The binder, an antibody Fv, covered a stretch of β-sheet on the bacterial thiamine biosynthesis protein ThiS, where exposed hydrophobic side chains were bordered by loops and a short, charged helix. All structures and outcomes were computed rather than measured, with each effect judged by comparing predicted interfaces.

Target sequence: METVSVNGNIIEWTEGMTVRDVLNVMKYTFKLLIVDVNGEHVKRDQYDTYKVPKNSEVNVIHLMSGG

Starting design: VH: EVQLVQSGAEVKKPGASVKVSCKASGFNVDNFLAHWVRQRPGQGLEWIGWILLEDGMTMFDPKFQGKARITVDASISTAYLELSRLRSDDTAVYYCSRGFLHYWGQGTLVTVSS VL: AVVMTQTPLSLPVTLGQPASISCKSSQSVYDAFGNINLNWFQQRPGQSPKRLIYLVSNRASGVPDRFSGSGSGTDFTLKISRVEAEDLGVYYCWQVLGGLFTFGQGTKLEIK

The predicted pose of the binder on its target:
Amino acid sequence: METVSVNGNIIEWTEGMTVRDVLNVMKYTFKLLIVDVNGEHVKRDQYDTYKVPKNSEVNVIHLMSGG
Amino acid sequence: EVQLVQSGAEVKKPGASVKVSCKASGFNVDNFLAHWVRQRPGQGLEWIGWILLEDGMTMFDPKFQGKARITVDASISTAYLELSRLRSDDTAVYYCSRGFLHYWGQGTLVTVSS
Amino acid sequence: AVVMTQTPLSLPVTLGQPASISCKSSQSVYDAFGNINLNWFQQRPGQSPKRLIYLVSNRASGVPDRFSGSGSGTDFTLKISRVEAEDLGVYYCWQVLGGLFTFGQGTKLEIK
Repeated sequence: METVSVNGNIIEWTEGMTVRDVLNVMKYTFKLLIVDVNGEHVKRDQYDTYKVPKNSEVNVIHLMSGG
Repeated sequence: EVQLVQSGAEVKKPGASVKVSCKASGFNVDNFLAHWVRQRPGQGLEWIGWILLEDGMTMFDPKFQGKARITVDASISTAYLELSRLRSDDTAVYYCSRGFLHYWGQGTLVTVSS
Repeated sequence: AVVMTQTPLSLPVTLGQPASISCKSSQSVYDAFGNINLNWFQQRPGQSPKRLIYLVSNRASGVPDRFSGSGSGTDFTLKISRVEAEDLGVYYCWQVLGGLFTFGQGTKLEIK
């Protein structure tokens, strides 16, 4: 079974998996996110089309949380 | 190959401004989060801020609000840091970085002296 | 704003001995997702910083297993099980919360 890491959480990878799919699996519903895949920023309009490689490190931050 | 290459060293007088550049190669030119970080002599790292190419959104450490300006020229994959009203304690190496601080430039020495 | 405080600021060690560096945050650093984005850099003399540990305890690619990170809440630790000469440099903890990145002051590891 192949995986991706999302903020350190391991999820199953499937062929063709997009950033949108990752966000859905993680239930990340916030509007203002920054998404990074292996050091590359993924724009909000690319979430539905950017295909996440297997074994990727995906980082997601929320801009509106008490930070 | 992923590389961040910064402009050369600068010498400035107090009160002047400086603009440092950071050109990326090996990245998607339409997709980057660019940071600036400084390191004063003998001191630690200080995060300045970032810019998203996507919409030009910036965020800064409060210490640099109104002091630093970050811009981008997407056509040449280059981010810029501009610092105004320079003082001697702005003497530092200024680094650019991409991602969540995954990739780093070589640093640019800015010296501010009379 | 979150303040990251490292101790000690200077750590002289003997080669082959363990080293431990503390990093404390001024407030809880759990994000809106319930995760802690707490990380460590290594900066060797004359070089740019490098990723060492990400998300508290994950070693970056190419980092030897003698490095480990741990912690929760506000208290975090970087450990080196056996210090080697190549470990000379400065170690920084850092975190991101709400899009704001903050660094500890750094700990200079000095080979005795």

Numbering is sequential along each chain; binder residues carry VH or VL, and unprefixed residues belong to the target. Initially, VH Trp50 and VH Phe100 lay over Ile34, Ile61 and Leu63, while VH Glu54 and VH Asp55 paired with Arg44. Each variant was made from, and compared with, the best design so far, called the incumbent. Only favored changes were carried forward.

VL Asn35Leu, in CDR-L1, was neutral in the calculation. Leucine still rested against Asn7 but could not reproduce the asparagine's hydrogen bond to Asn9, suggesting that this bond contributed little.

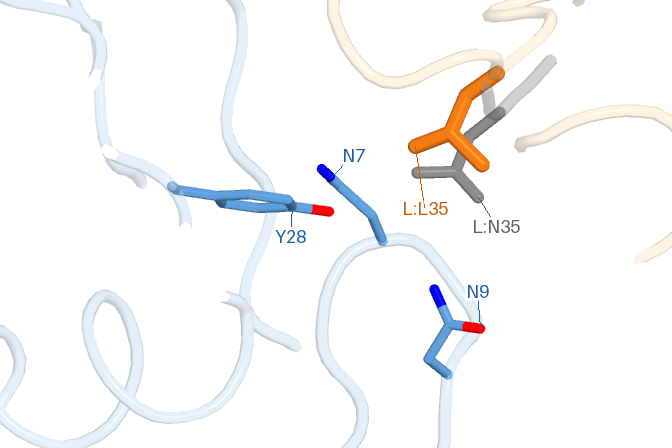
VL Asn35Leu is shown with the old side chain in gray, the new one in orange, and target Asn7, Asn9 and Tyr28 in blue. Only one of the repeated predictions is pictured each time, with dashes for its possible hydrogen bonds; a bond that most other predictions lack is treated as absent in the text.

VL Leu100Arg, in CDR-L3, was neither favored nor disfavored. Neither side chain engaged the target consistently, which probably explained why a charge could replace a hydrophobic group.

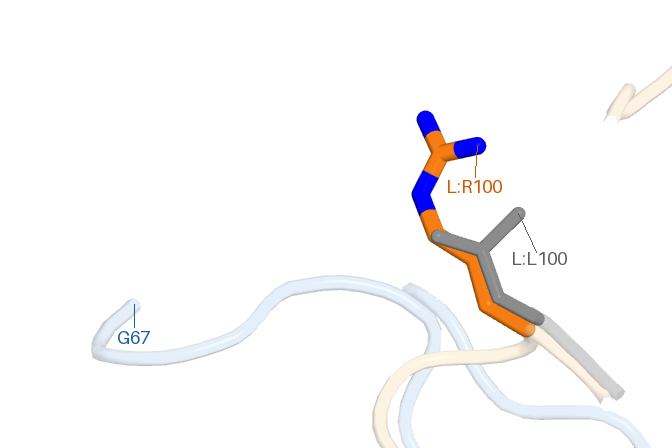
VL Leu100Arg is shown with target Gly67.

The CDR-H1 change VH Asp30Ser made no appreciable difference. Aspartate had only grazed Lys43, and serine found no stable partner, so the negative charge appeared dispensable in this design.

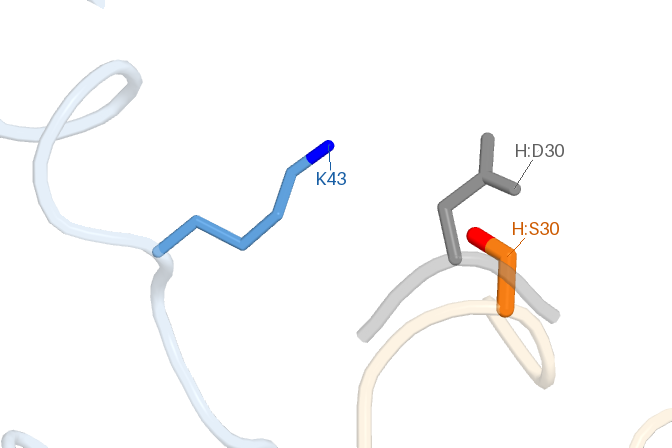
VH Asp30Ser is shown with target Lys43.

VH Asp30Leu + VL Asn35Leu was disfavored by the calculation. VH Leu30 remained marginally in contact with Lys43, and VL Leu35 again kept Asn7 while losing the bond to Asn9. Since the VL change alone had been neutral, the cost presumably arose from a hydrophobic VH residue beside the lysine, or from the combination.

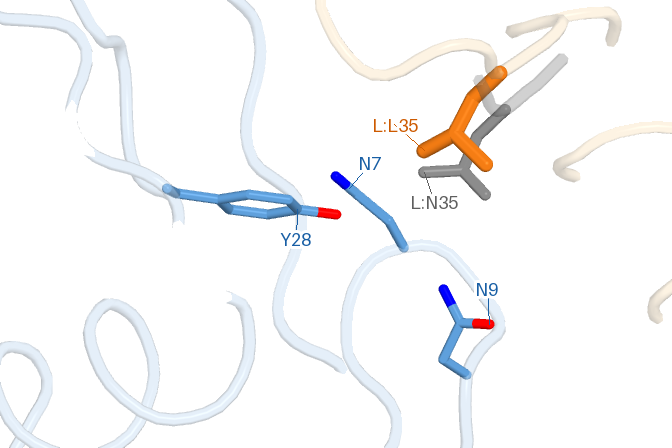
VL Asn35Leu is shown with target Asn7, Asn9 and Tyr28.

VH Asn31Ile, in CDR-H1, was strongly disfavored. Asparagine had lain against Lys43 and hydrogen-bonded to Gln46, whereas isoleucine held no lasting contact. VH Phe32 reached His41, but the hydrogen bonds from VH Glu54 to His41 and from VH Tyr103 to the Asn38 backbone disappeared. A branched, nonpolar side chain seemed to suit this polar surface poorly and to shift the binder.

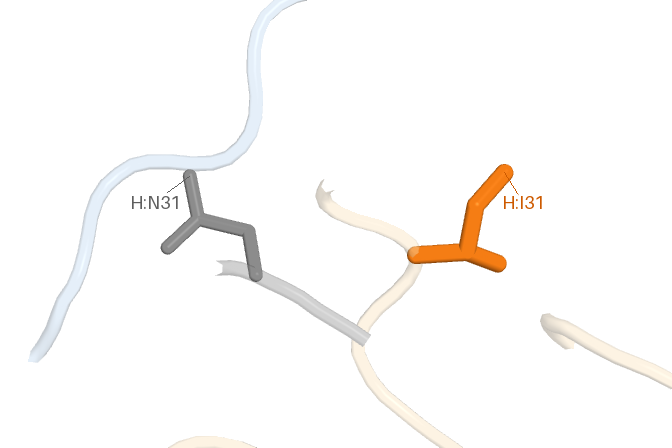
VH Asn31Ile is shown with the old binder superposed on the new pose and no target residue near enough to draw.

VH Val29Asn, in the same loop, was favored by the calculation and became the incumbent. Valine had made no steady contact, but the new amide hydrogen-bonded to Glu40, which also gained packing from VH Phe27 and a bond from the VH Asn28 backbone. VH Asn31 exchanged its bond to Gln46 for one to His41. One polar group thus appeared to draw much of CDR-H1 onto this target loop.

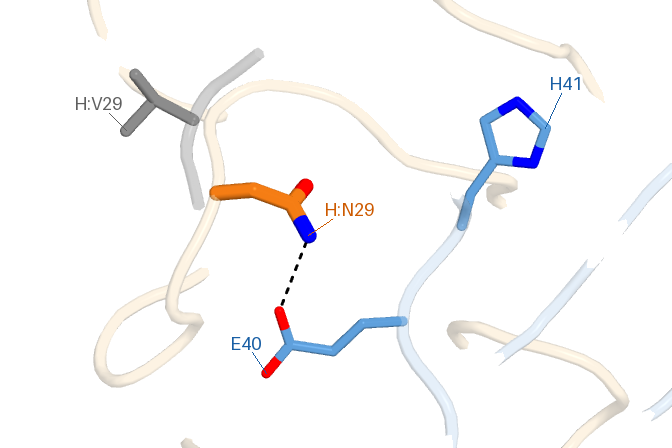
VH Val29Asn is shown with target Glu40 and His41, the old binder superposed on the new pose.

For VL Phe33Leu + VL Gly99Val, in CDR-L1 and CDR-L3, the calculation was unfavorable. Leucine retained the phenylalanine's contacts with Tyr28, Phe30, Val60, Ile61 and His62 but not with target Leu33. Valine met Leu63, which glycine had only skimmed. Elsewhere, VH Leu33 left Ile34, and VL Asn35 lost its bond to Asn9. Either the missing ring or the added bulk could have been responsible.

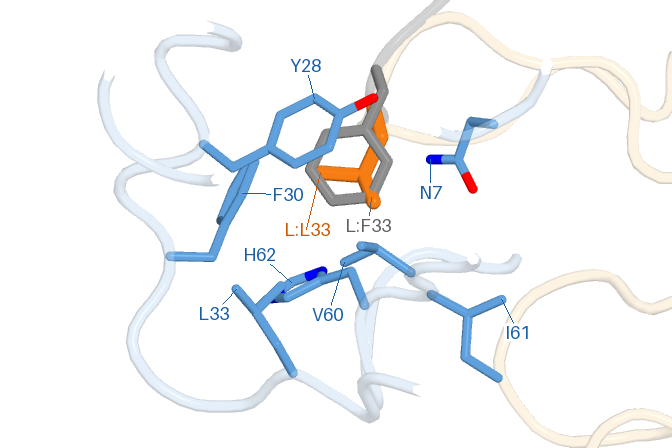
VL Phe33Leu is shown with target residues including Tyr28, Phe30, Leu33 and His62.

VL Tyr54Phe, a framework change, came out level with the incumbent. Both rings lay against Glu57, implying that the hydroxyl added little.

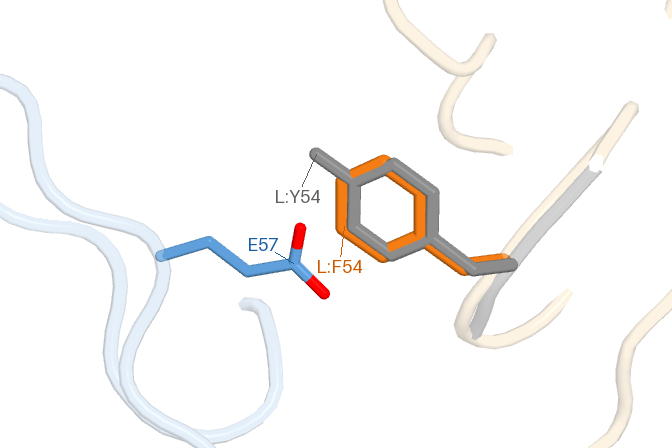
VL Tyr54Phe is shown with target Glu57.

VH Gly99Arg, in CDR-H3, was heavily disfavored by the calculation. Glycine had sat just within reach of Asp36 and Gly39. The variant could not be placed reliably on the target, so its contacts were unknown, but arginine plausibly needed more room than was available, despite the acidic residues nearby.

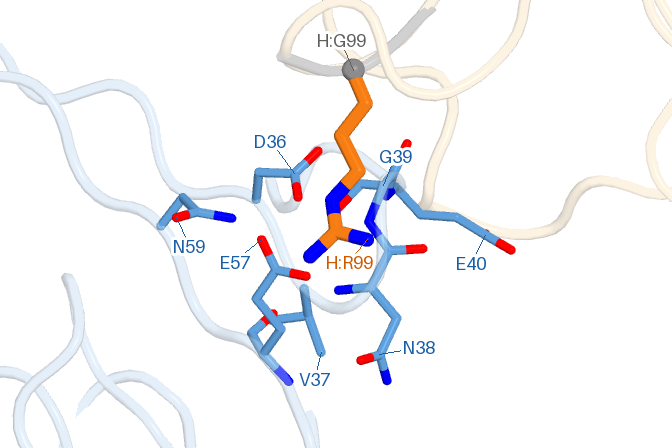
VH Gly99Arg is superposed on the earlier design's pose, with target residues including Asp36, Gly39 and Glu40.

With VH Glu54Asp, in CDR-H2, the outcome was essentially unchanged. The shorter acid gave up packing and a backbone hydrogen bond at Arg44 but kept the salt bridge, the bond to His41 and the contact with Lys43. Retaining the carboxylate apparently mattered more than its reach.

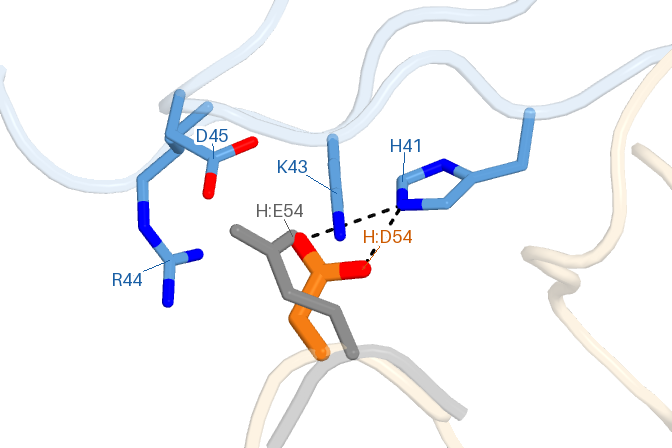
VH Glu54Asp is shown with target His41, Lys43, Arg44 and Asp45.

VH Tyr103Leu, in CDR-H3, was disfavored by a wide margin. Tyrosine had covered Gly39 and hydrogen-bonded to the Asn38 backbone; leucine, shorter and without a hydroxyl, did neither. VH Asn28 also lost its packing and hydrogen bonds with Glu40, suggesting that the tyrosine helped hold this target loop against CDR-H1.

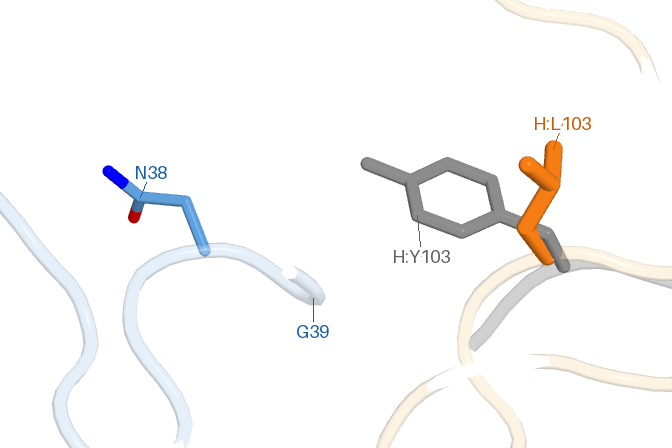
VH Tyr103Leu is shown with target Asn38 and Gly39.

VL Gly98Ser, in CDR-L3, proved neutral. Like glycine, serine merely brushed His62, Leu63 and Met64, and its added contact with Ser65 was equally faint.

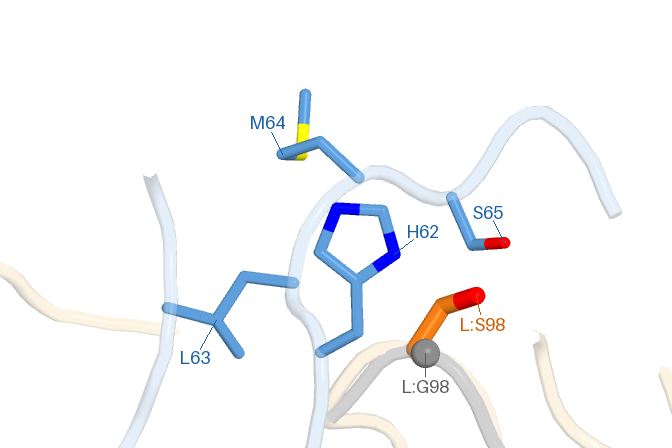
VL Gly98Ser is shown with target His62, Leu63, Met64 and Ser65.

At the same position, VL Gly98Met drew no preference from the calculation. The longer side chain turned a glancing contact with Met64 into packing, but this peripheral interaction between flexible groups seemed to be worth little.

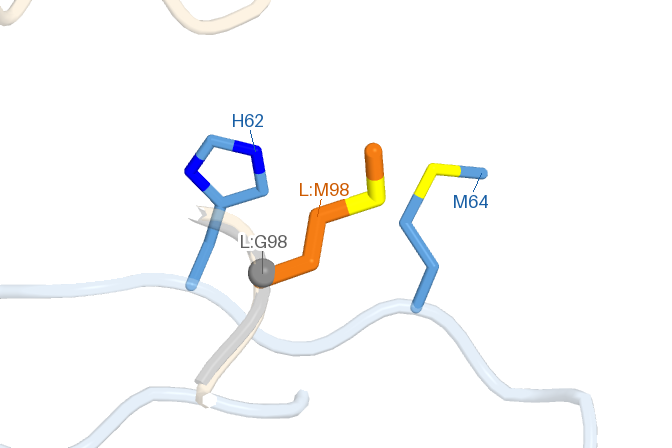
VL Gly98Met is shown with target His62 and Met64.

The CDR-L1 change VL Phe33Tyr was favored and joined VH Val29Asn in the incumbent. The ring stayed against Tyr28, Phe30 and His62, left target Leu33, Val60 and Ile61, and gained hydrogen bonds to the backbone and side chain of Thr29. VH Met57 moved from Leu63 to Leu32 and VL Phe101 met Ile61, while VH Phe100 lost Ile34 and VL Ala32 lost His62. Polar anchoring by the hydroxyl probably outweighed the packing surrendered.

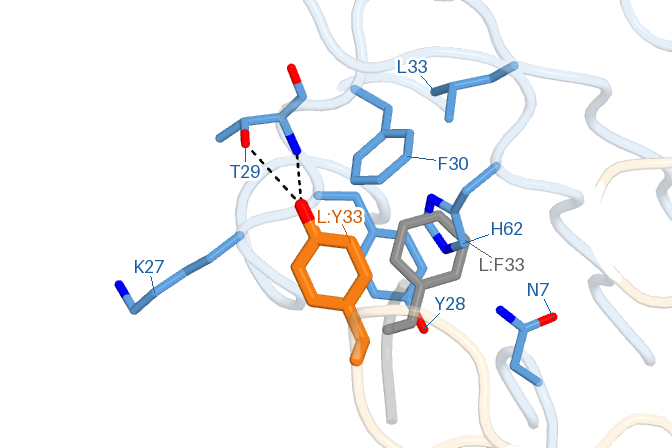
VL Phe33Tyr is shown with target residues including Tyr28, Thr29, Phe30 and His62.

VH Leu52Asn + VL Asp31Phe, in CDR-H2 and CDR-L1, was strongly disfavored by the calculation. Leucine's packing against His41 gave way to weak asparagine contacts with Ile34 and His41. Aspartate had grazed Asn7 and His62, and phenylalanine grazed only Asn7. Among other shifts, hydrogen bonds from VH Asn28 to Glu40 and from VL Asn35 to Tyr28 were lost. Reduced hydrophobic packing and a poorly accommodated ring were both plausible causes and could not be separated.

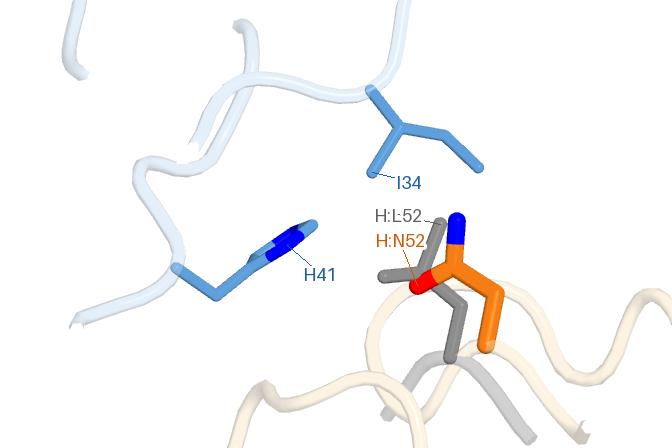
VH Leu52Asn is shown with target Ile34 and His41.

VH Gly99Ser, in CDR-H3, fared about as well as the incumbent. Serine settled against Gly39, previously a marginal contact, and hydrogen-bonded to its backbone; VH Phe100 regained Ile34, and VH Met57 left Leu32. The site apparently had room for a small side chain, though the new bond brought no net gain.

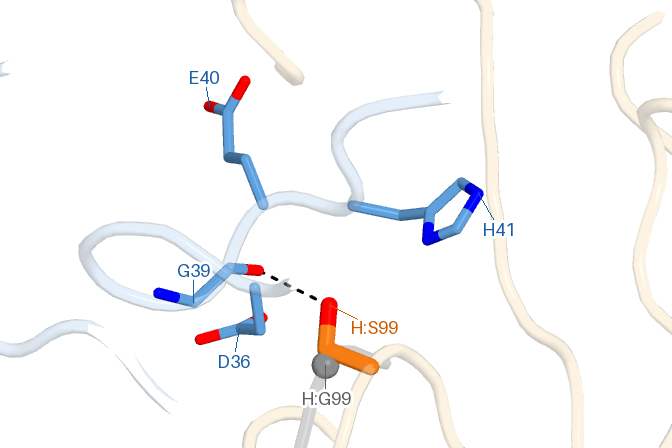
VH Gly99Ser is shown with target Asp36, Gly39, Glu40 and His41.

In CDR-H1, VH Asn28Lys had no clear effect. The side-chain hydrogen bond to Glu40 vanished and no salt bridge replaced it, but packing and the bond from the binder's backbone persisted. This position seemed to act mainly through its main chain.

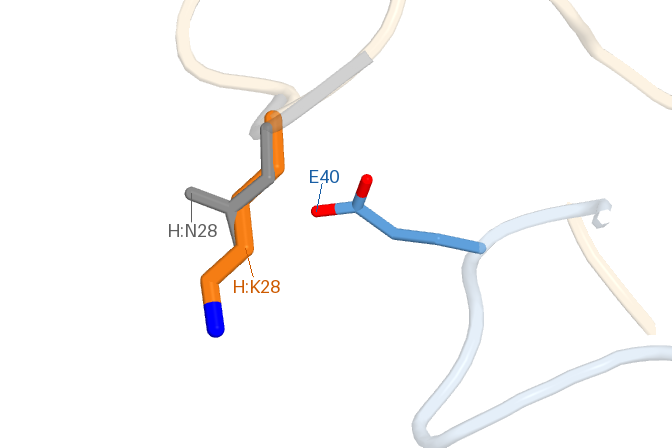
VH Asn28Lys is shown with target Glu40.

VH Asn28Thr + VH Asn31Ser, both in CDR-H1, was favored by the calculation, and both changes were kept. Threonine retained only the backbone bond to Glu40, while serine preserved the bond to His41 and packing against His41 and Lys43. VH Asn29 traded its side-chain bond to Glu40 for one to Tyr50 and lay against both, and VH Glu54 lost its bond to His41. The smaller residues may have let the loop settle, but neither was tested alone.

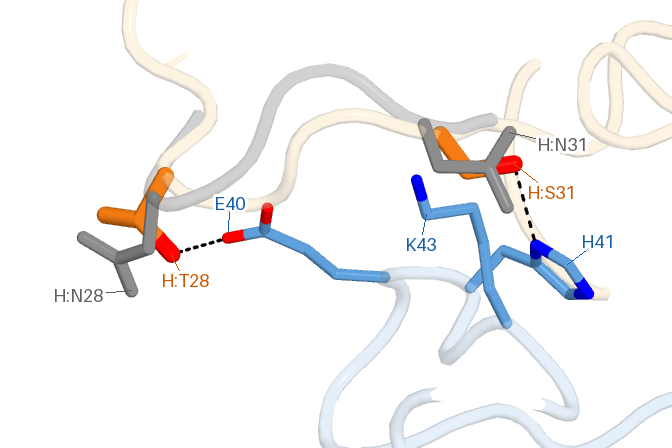
VH Asn28Thr + VH Asn31Ser is shown with target Glu40, His41 and Lys43.

The best design overall, strongly favored over the start by the calculation, carried VH Asn28Thr + VH Val29Asn + VH Asn31Ser + VL Phe33Tyr, and its interface was predicted with confidence.

Final design: VH: EVQLVQSGAEVKKPGASVKVSCKASGFTNDSFLAHWVRQRPGQGLEWIGWILLEDGMTMFDPKFQGKARITVDASISTAYLELSRLRSDDTAVYYCSRGFLHYWGQGTLVTVSS VL: AVVMTQTPLSLPVTLGQPASISCKSSQSVYDAYGNINLNWFQQRPGQSPKRLIYLVSNRASGVPDRFSGSGSGTDFTLKISRVEAEDLGVYYCWQVLGGLFTFGQGTKLEIK

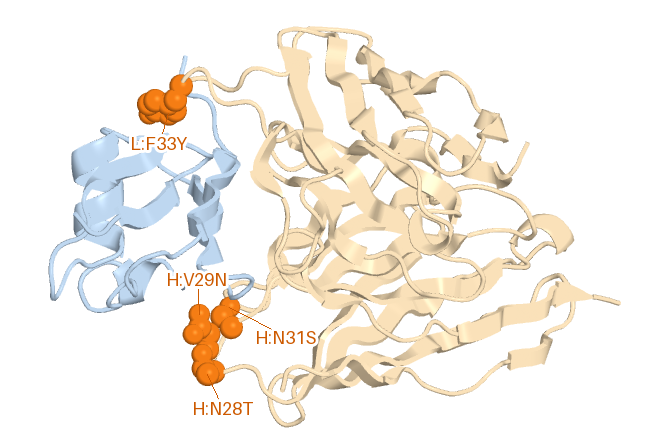
The final complex is shown with the target in pale blue, the binder in pale orange, and side chains differing from the start as orange spheres.

Taken together, the predictions favored a hydrophobic center ringed by hydrogen bonds to the target's loops. VH Leu33, VH Trp50, VH Leu52, VH Phe100 and VL Val96 covered Ile34, Ile61 and Leu63, although most were never varied. Along the loop from Asn38 to Lys43, the preferred residues were asparagine at VH 29, a small polar side chain at VH 31, glycine or serine at VH 99, and tyrosine at VH 103. Tyrosine at VL 33 suited Tyr28, Thr29 and Phe30 by offering both a ring and a hydroxyl, and either acid at VH 54 served Arg44.

The predictions argued against isoleucine at VH 31, arginine at VH 99 and leucine at VH 103. Less certainly, because the evidence came from paired changes, they discouraged making VH 52 polar, removing the ring at VL 33, or adding hydrophobic bulk at VH 30, VL 31 or VL 99.